A binder for this site on the CdiI C-terminal domain-containing protein from Actinomycetes faced a mixed chemical problem. It had to cover aromatic side chains on strands and helices while accommodating the polar and acidic groups around them, which are costly to strip of water.

The target sequence was: MDLIFWTVADYSRSWERALRELEASDNSTSCLISSITDPETANFIFCWPIYREGESVHVQNSIIFLDGLEEEFNPQEPWRYVEARSLVDEDGNQISEWSTTVSEVRRFRESIGGQ

The starting antibody Fv was: VH: EVQLVQSGAEVKKPGASVKVSCKASGYTITSNLMYWVRQAPGQGLEWIGEIFPKYGLANFNEKFKSRATLTVDTSTSTAYLELSSLRSEDTAVYYCARNPTFDYWGQGTLVTVSS VL: DIQMTQSPSSLSASVGDRVTITCKASQNFLFPAAWFQQKPGKAPKGLIYSLSNLYSGVPSRFSGSGSGTDFTLTISSLQPEDFATYYCQQYFFGLATFGQGTKVEIK

Predicted starting complex, target first:
């Protein structure tokens, strides 16, 4: 986690917003920015794509490449840059993921959202 | 069968550098994050960092960020940890690992730092 | 600044005993704890990922539970091969953090 561009409080606010996106439907997608440098000079950021499937939530490690975007990167809505969930990448390689539940996500969001 | 085979033990003097290798077989090394963990004698596990092998991009525990380098040679399916400016407290067994979906650890590499 | 605190740091138990190890995170985190077993001179071995999911080949006597900041590893009936050190782990902010370990010894 880079703390030069964003403070811990900035990450927490971004995460709270991103986790609210999972409430949109039982099959929603969001993204947590896990490390960000100044997007006007950076080529990429680190993130956790988050995929909801009913009561299950799956999270992967990924990278958003900024130099390939047709519009300026919006760190307020990182879920716009996330691809659909896959367990296999374009080269046929298995993608690792973590699993949790909607109730754990809500508990975590409540713990950071009061700040 | 997935295997992670590490390089042999090393003895170093303070101020030197060490480079530990981790050769992957039984899967495509680019498909998952590679983690590096160390364990000082009689102590617990300490996470050093992770690398996205496909892109050669790494995240570090802040404690190691200034002294650690993670790389992957995809042609030899080998990941590397280089730790510079060694101190006696860097004496530890160093592990590579692939987590969280699959539990695969290297056998460990003892690095001893003494004058 | 995330810390994982295990209890107890060590325990003595007999074959057949029910063993419970707890892990407390210094903050709430999104991902439930993972658990690892380590025997002397060996690499760690995964037991449980994402709170309660057993890694492949892990016996059903191992179980994980908990929520928020409090997590528990249970061994329902301790076997001779279970005498080892156990670590909880969480992954947060691109940083993995391990507990200090719990050594389970034969009584």
């Amino acid at each position: 986690m880079d703390l030069i561009f964003w403070t811990v409080a900035d990450y927490s606010r971004s995460w709270e917003r991103a986790l609210r996106e999972l409430e949109a439907s039982d099959n929603s997608t969001s993204c947590l920015i896990s490390s960000i440098t100044d997007p006007e000079t950076a080529n990429f950021i680190f993130c956790w794509p988050i995929y909801r499937e009913g009561e299950s939530v799956h999270v992967q490690n990924s990278i958003i490449f900024l130099d390939g975007l047709e519009e300026e990167f919006n760190p307020q809505e990182p879920w716009r840059y996330v691809e659909a969930r896959s367990l296999v990448d374009e080269d046929g390689n298995q993608i690792s993921e973590w699993s949790t539940t909607v109730s754990e996500v809500r508990r975590f969001r409540e713990s950071i959202g009061g700040q | 069968e997935v295997q992670l085979v590490q390089s042999g033990a090393e003895v170093k003097k303070p101020g030197a550098s060490v480079k530990v290798s981790c050769k992957a077989s039984g899967y495509t090394i680019t498909s998952n994050l590679m983690y590096w963990v160390r364990q000082a004698p009689g102590q617990g596990l300490e996470w050093i960092g992770e690398i996205f092998p496909k892109y050669g991009l790494a995240n570090f525990n802040e404690k190691f960020k200034s002294r650690a380098t993670l790389t992957v040679d995809t042609s030899t399916s080998t990941a590397y940890l280089e730790l510079s400016s060694l101190r006696s407290e860097d004496t530890a067994v160093y592990y590579c690992a692939r987590n969280p979906t699959f539990d695969y650890w290297g056998q460990g590499t003892l690095v001893t730092v003494s004058s | 600044d995330i810390q994982m605190t295990q209890s107890p740091s060590s325990l003595s138990a007999s074959v057949g005993d029910r063993v419970t190890i707890t892990c407390k995170a210094s903050q709430n985190f999104l991902f439930p704890a993972a658990w690892f077993q380590q025997k002397p001179g060996k690499a760690p071995k995964g037991l449980i990922y994402s709170l309660s999911n057993l890694y492949s080949g892990v016996p059903s006597r191992f179980s994980g539970s908990g929520s928020g900041t409090d997590f528990t590893l249970t061994i329902s009936s301790l076997q001779p091969e279970d005498f080892a050190t156990y670590y909880c782990q969480q992954y947060f902010f691109g940083l993995a953090t391990f507990g200090q370990g719990t050594k389970v010894e034969i009584k």

Nothing was measured in a laboratory: every structure was computed, and every effect was judged from the predicted interface. Numbering ran sequentially along each chain, without an antibody scheme.

Round 1 tried heavy-chain Y35T, where the tyrosine had grazed target W98. With the swap present, the predicted hold on the target stayed about the same. Threonine made no steady contact, suggesting that the ring had contributed little in this setting.

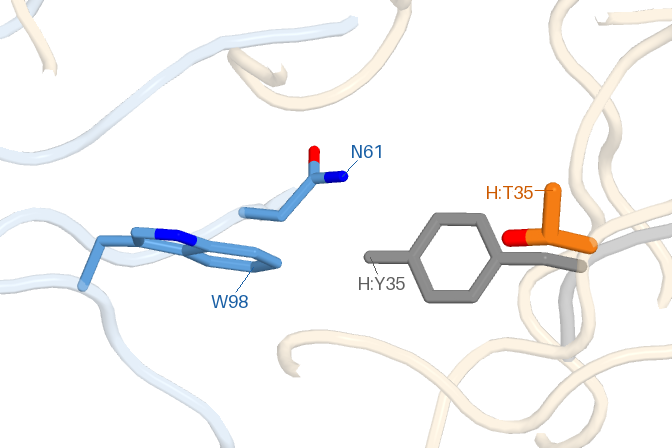
Heavy-chain Y35T is shown near target N61 and W98, with the old side chain gray, the new one orange and target residues blue. Each close-up shows one of several predicted models, with close polar atoms joined by dashes; the text follows the consensus of the predictions, so the two can differ.

Round 2 combined heavy-chain L33I+T101L with light-chain L30F. Heavy-chain L33 had touched target N61, and heavy-chain T101 had hydrogen-bonded to the target E97 backbone. Light-chain L30 had rested against target V105 and F108, its backbone bonded to target T100. Judged against the starting design, the swaps improved predicted binding, and the variant became the working design. Isoleucine kept the old contact, leucine settled on target W98, and phenylalanine added target L32 to its predecessor's partners. Greater nonpolar burial probably helped, though no swap was isolated.

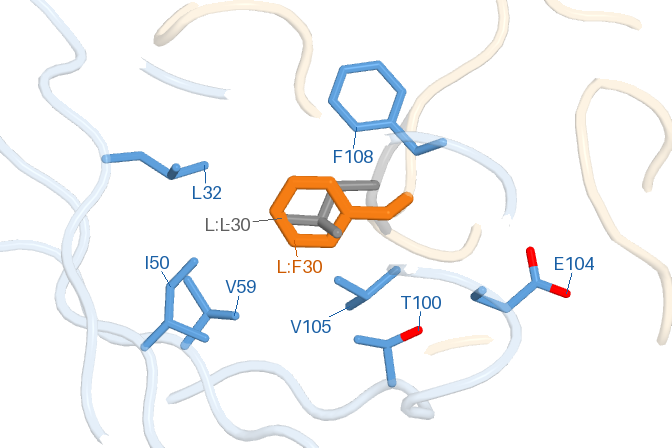
Light-chain L30F is shown among target L32, T100, V105 and F108.

Round 3 joined heavy-chain I29F+P100L to light-chain L51A. Only the proline had steadily touched the target, at S96. The modelled complex was likely tighter than the working design's, so all three were carried forward. The new leucine reached target N61 and W98, while the other two sites still made no steady contact. Heavy-chain S31 and N32 gained hydrogen bonds to target D89 and S96, so resettling of the loops may have contributed.

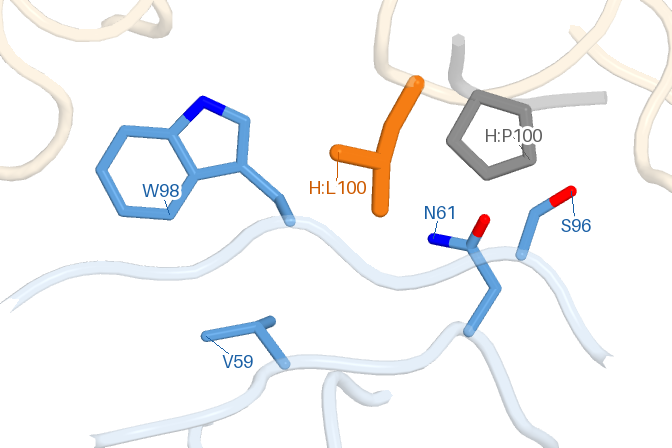
Heavy-chain P100L is shown with target V59, N61, S96 and W98.

Round 4 tested heavy-chain A58T, whose alanine had brushed target F46. By the model's reckoning, this variant was a weaker binder than the working design, and it was dropped. Threonine only skimmed target F44 and F46, and the small changes elsewhere did not clearly explain the loss.

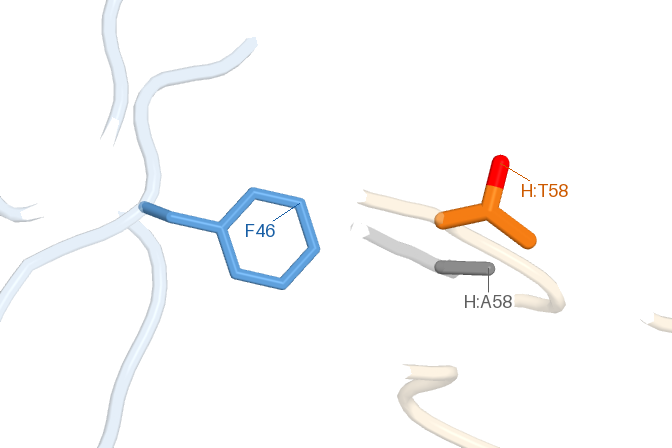
Heavy-chain A58T is shown beside target F46.

Round 5 made light-chain F93Y, adding a hydroxyl to a ring lying against target M1, Y11, S12 and W15. Predicted affinity hardly moved, and phenylalanine stayed. Tyrosine exchanged target M1 for F108 and hydrogen-bonded to target S12, perhaps only repaying the cost of desolvating its hydroxyl.

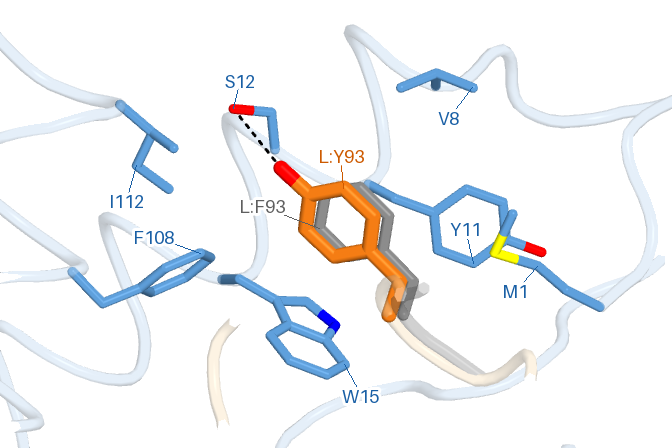
Light-chain F93Y is shown among target M1, Y11, S12, W15 and F108.

Round 6 combined heavy-chain F52P with light-chain Y91L+G94L. On the target, the phenylalanine had covered F46, N61, S62 and I63, the tyrosine had met W48, and the glycine had grazed M1, W15, S34 and W48. With these swaps present, the predicted hold loosened greatly, and none was kept. Proline retained only target F46, while light-chain L91 met target W98 and light-chain L94 met target M1. Lost aromatic packing was a plausible cause, as was crowding at the former glycine.

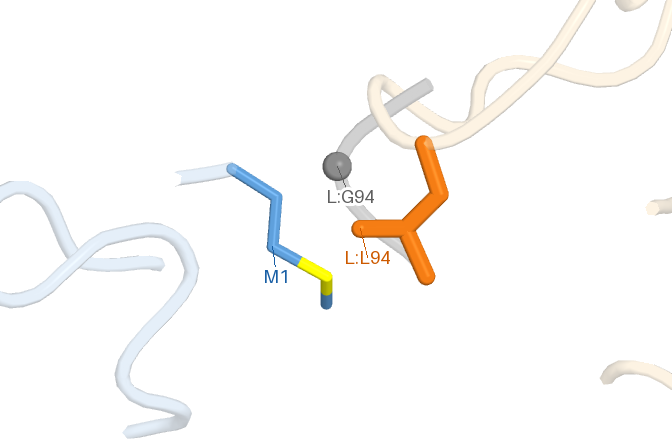
Light-chain G94L is shown near target M1, with the old binder laid onto the new pose.

Round 7 tried light-chain L95S, where leucine had made glancing contact with target M1. Against the working design, the swap conferred improved predicted binding and was adopted. Serine had no steady target partner, but heavy-chain Y35 and E50 gained hydrogen bonds to target N61, and heavy-chain E62 no longer sat near the like charge of target D2. Other hydrogen bonds came and went, so the benefit was probably indirect.

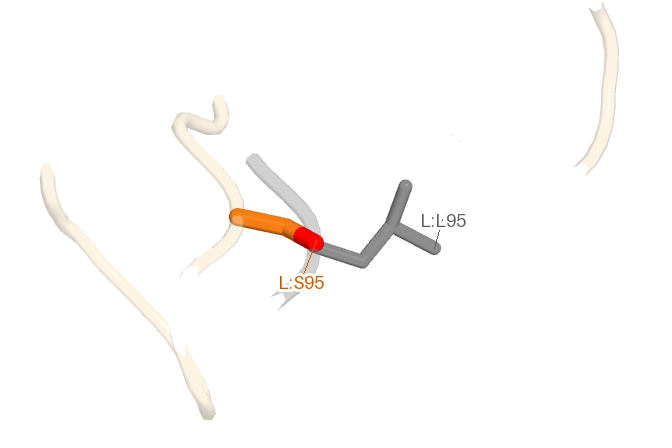
Light-chain L95S is shown with no target residue close enough to draw.

Round 8 introduced light-chain N28D+S50V+Y91V. On the target, the asparagine had touched R107, the serine had bonded to the S99 backbone, and the tyrosine had spanned W48 and W98. The modelled complex was likely far looser than the working design's, and the set was discarded. Aspartate formed a salt bridge with target R107, but the valines lost the backbone bond and the contact with target W98, losses that may have outweighed the new ion pair.

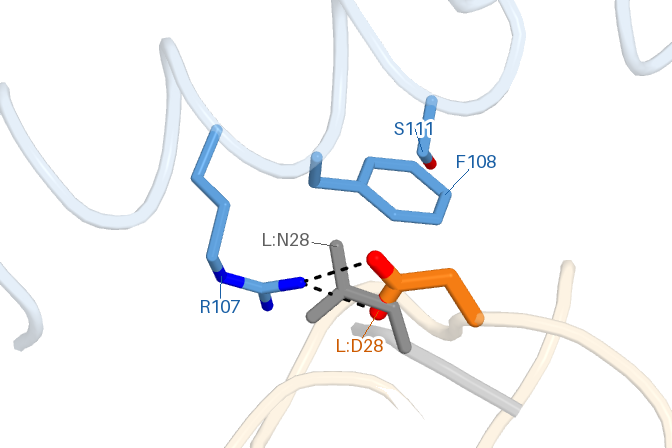
Light-chain N28D is shown with target R107, F108 and S111.

Round 9 tested light-chain P32L. Proline had leaned on target T100, its backbone hydrogen-bonded to target W98. The model rated the variant about as good a binder as the working design, which stood. Leucine packed against target W98 instead, and light-chain F30 lost its backbone bond, so added packing apparently offset lost hydrogen bonding.

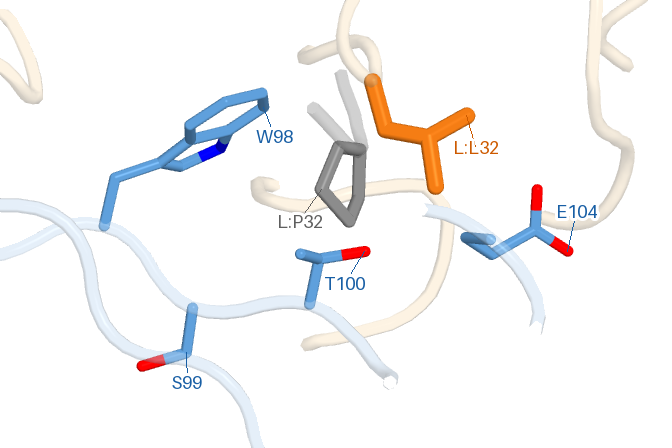
Light-chain P32L is shown with target W98, S99, T100 and E104.

Round 10 joined heavy-chain L57W to light-chain A34K+S50N. On the target, the leucine had nestled among F44, F46, I63 and F65, the alanine had touched W98, and the serine had bonded to the S99 backbone. Under these swaps, predicted affinity fell sharply, and they were rejected. No reliable bound arrangement emerged, leaving the new contacts unknown. An oversized tryptophan, a buried lysine charge or a disturbed backbone bond could each have contributed.

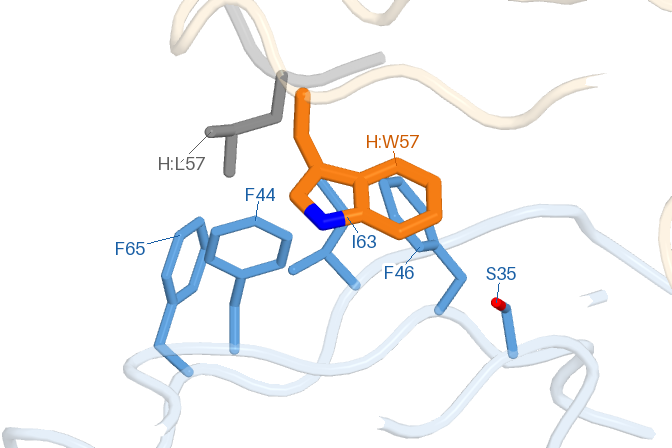
Heavy-chain L57W is laid onto the earlier design's pose near target F44, F46, I63 and F65.

Round 11 combined heavy-chain L57Y+L100F with light-chain G94A. The first leucine had contacted target F44, F46, I63 and F65, the second had lain along target S96, E97 and W98, and the glycine had skimmed target W15, S34 and W48. With all three present, the predicted hold was essentially unchanged, and none was adopted. Tyrosine kept the same partners, phenylalanine spread to target W48, V59, Q60 and N61, and alanine pressed against target S34 and W48. Light-chain F30 again lost its backbone bond, so gains and losses may have cancelled.

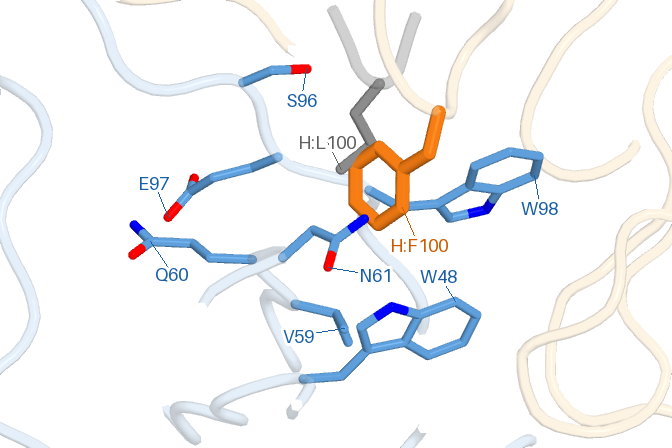
Heavy-chain L100F is shown among target W48, V59, Q60, N61 and W98.

Round 12 made heavy-chain F52D+N99G+L100M. On the target, the phenylalanine had covered F46 and N61 through I63, the asparagine had touched S96, and the leucine had followed S96 through W98. Judged against the working design, predicted binding was greatly diminished, and the swaps were dropped. The binder could not be placed with confidence. Putting a carboxylate against a largely nonpolar patch was one likely liability, and glycine's flexibility another.

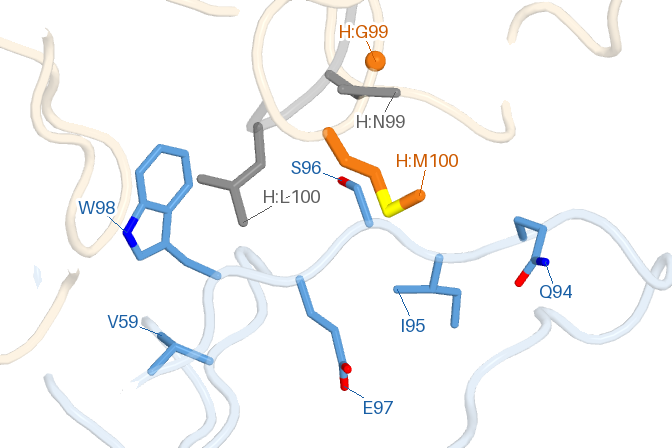
Heavy-chain N99G+L100M is laid onto the earlier design's pose near target S96, E97 and W98.

Round 13 tried heavy-chain T28D, where threonine had both touched and hydrogen-bonded to target N93. The modelled complex was likely looser than the working design's, so threonine stayed. Aspartate preserved those interactions but lay close to target D89, which suggested repulsion between the carboxylates.

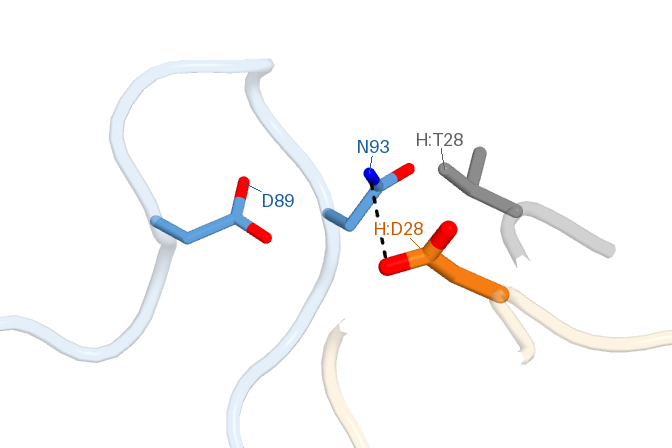
Heavy-chain T28D is shown with target D89 and N93.

Round 14 tested heavy-chain L100I, reshaping the side chain that met target S96, E97 and W98. By the model's reckoning, the variant bound about as well as the working design, and leucine remained. Isoleucine kept the first two partners but missed the tryptophan, implying that this particular contact was dispensable.

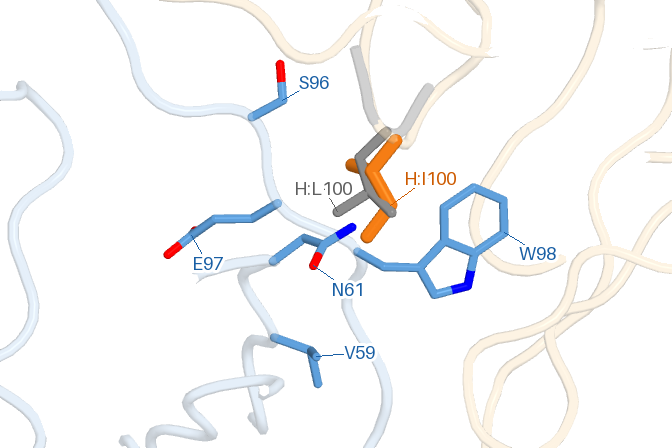
Heavy-chain L100I is shown with target S96, E97 and W98.

Round 15 joined heavy-chain E50T+Y55Q to light-chain Y91L. The glutamate had hydrogen-bonded to target N61, the heavy-chain tyrosine had touched target F65, and the light-chain tyrosine had spanned target W48 and W98. Predicted affinity moved steeply downward, and the working design stood. No trustworthy pose was available to explain the drop, though removing two aromatic rings and a polar partner plausibly stripped away too much.

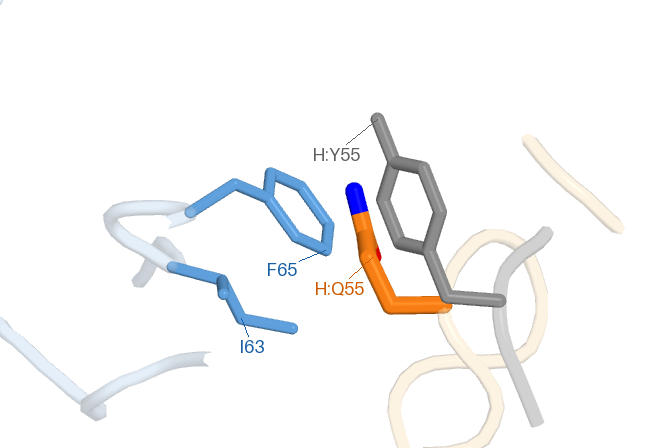
Heavy-chain Y55Q is laid onto the earlier design's pose near target I63 and F65.

The best design was therefore that of round 7, carrying heavy-chain I29F+L33I+P100L+T101L and light-chain L30F+L51A+L95S. Its interface was confidently modelled, and it was predicted to bind far better than the start.

Its sequence was: VH: EVQLVQSGAEVKKPGASVKVSCKASGYTFTSNIMYWVRQAPGQGLEWIGEIFPKYGLANFNEKFKSRATLTVDTSTSTAYLELSSLRSEDTAVYYCARNLLFDYWGQGTLVTVSS VL: DIQMTQSPSSLSASVGDRVTITCKASQNFFFPAAWFQQKPGKAPKGLIYSASNLYSGVPSRFSGSGSGTDFTLTISSLQPEDFATYYCQQYFFGSATFGQGTKVEIK

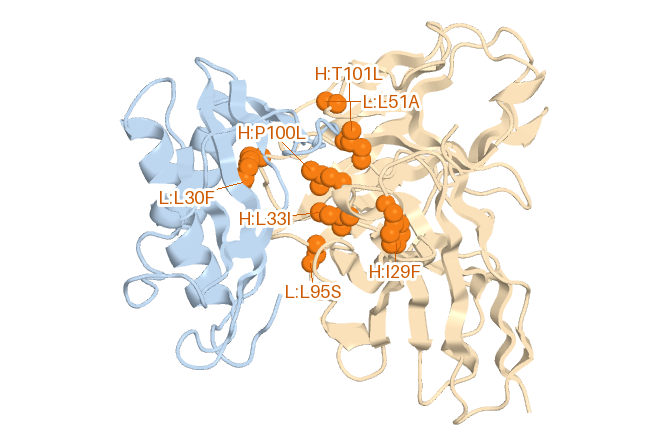
The final complex is shown with the target pale blue, the binder pale orange and side chains that differ from the start as orange spheres.

For this target, the predictions favored broad nonpolar coverage supported by hydrogen bonds. Aromatic light-chain F30, F31, Y91 and F93 covered the surface around target W15, W48, W98 and F108. Heavy-chain F52 and L57 supplied a ring and a hydrophobic side chain against target F46 and I63, while heavy-chain L100 and L101 met target W98, with isoleucine serving equally at position 100. Polar side chains suited light-chain 50, facing the target S99 backbone, and heavy-chain 50, facing target N61. Serine was preferred to leucine at light-chain 95.

The predictions disfavored aspartate at heavy-chain 28, beside an acidic target loop, and threonine at heavy-chain 58. Every set that removed the ring at heavy-chain 52 or light-chain 91, or replaced light-chain S50, fared far worse, although none of those swaps was tested alone.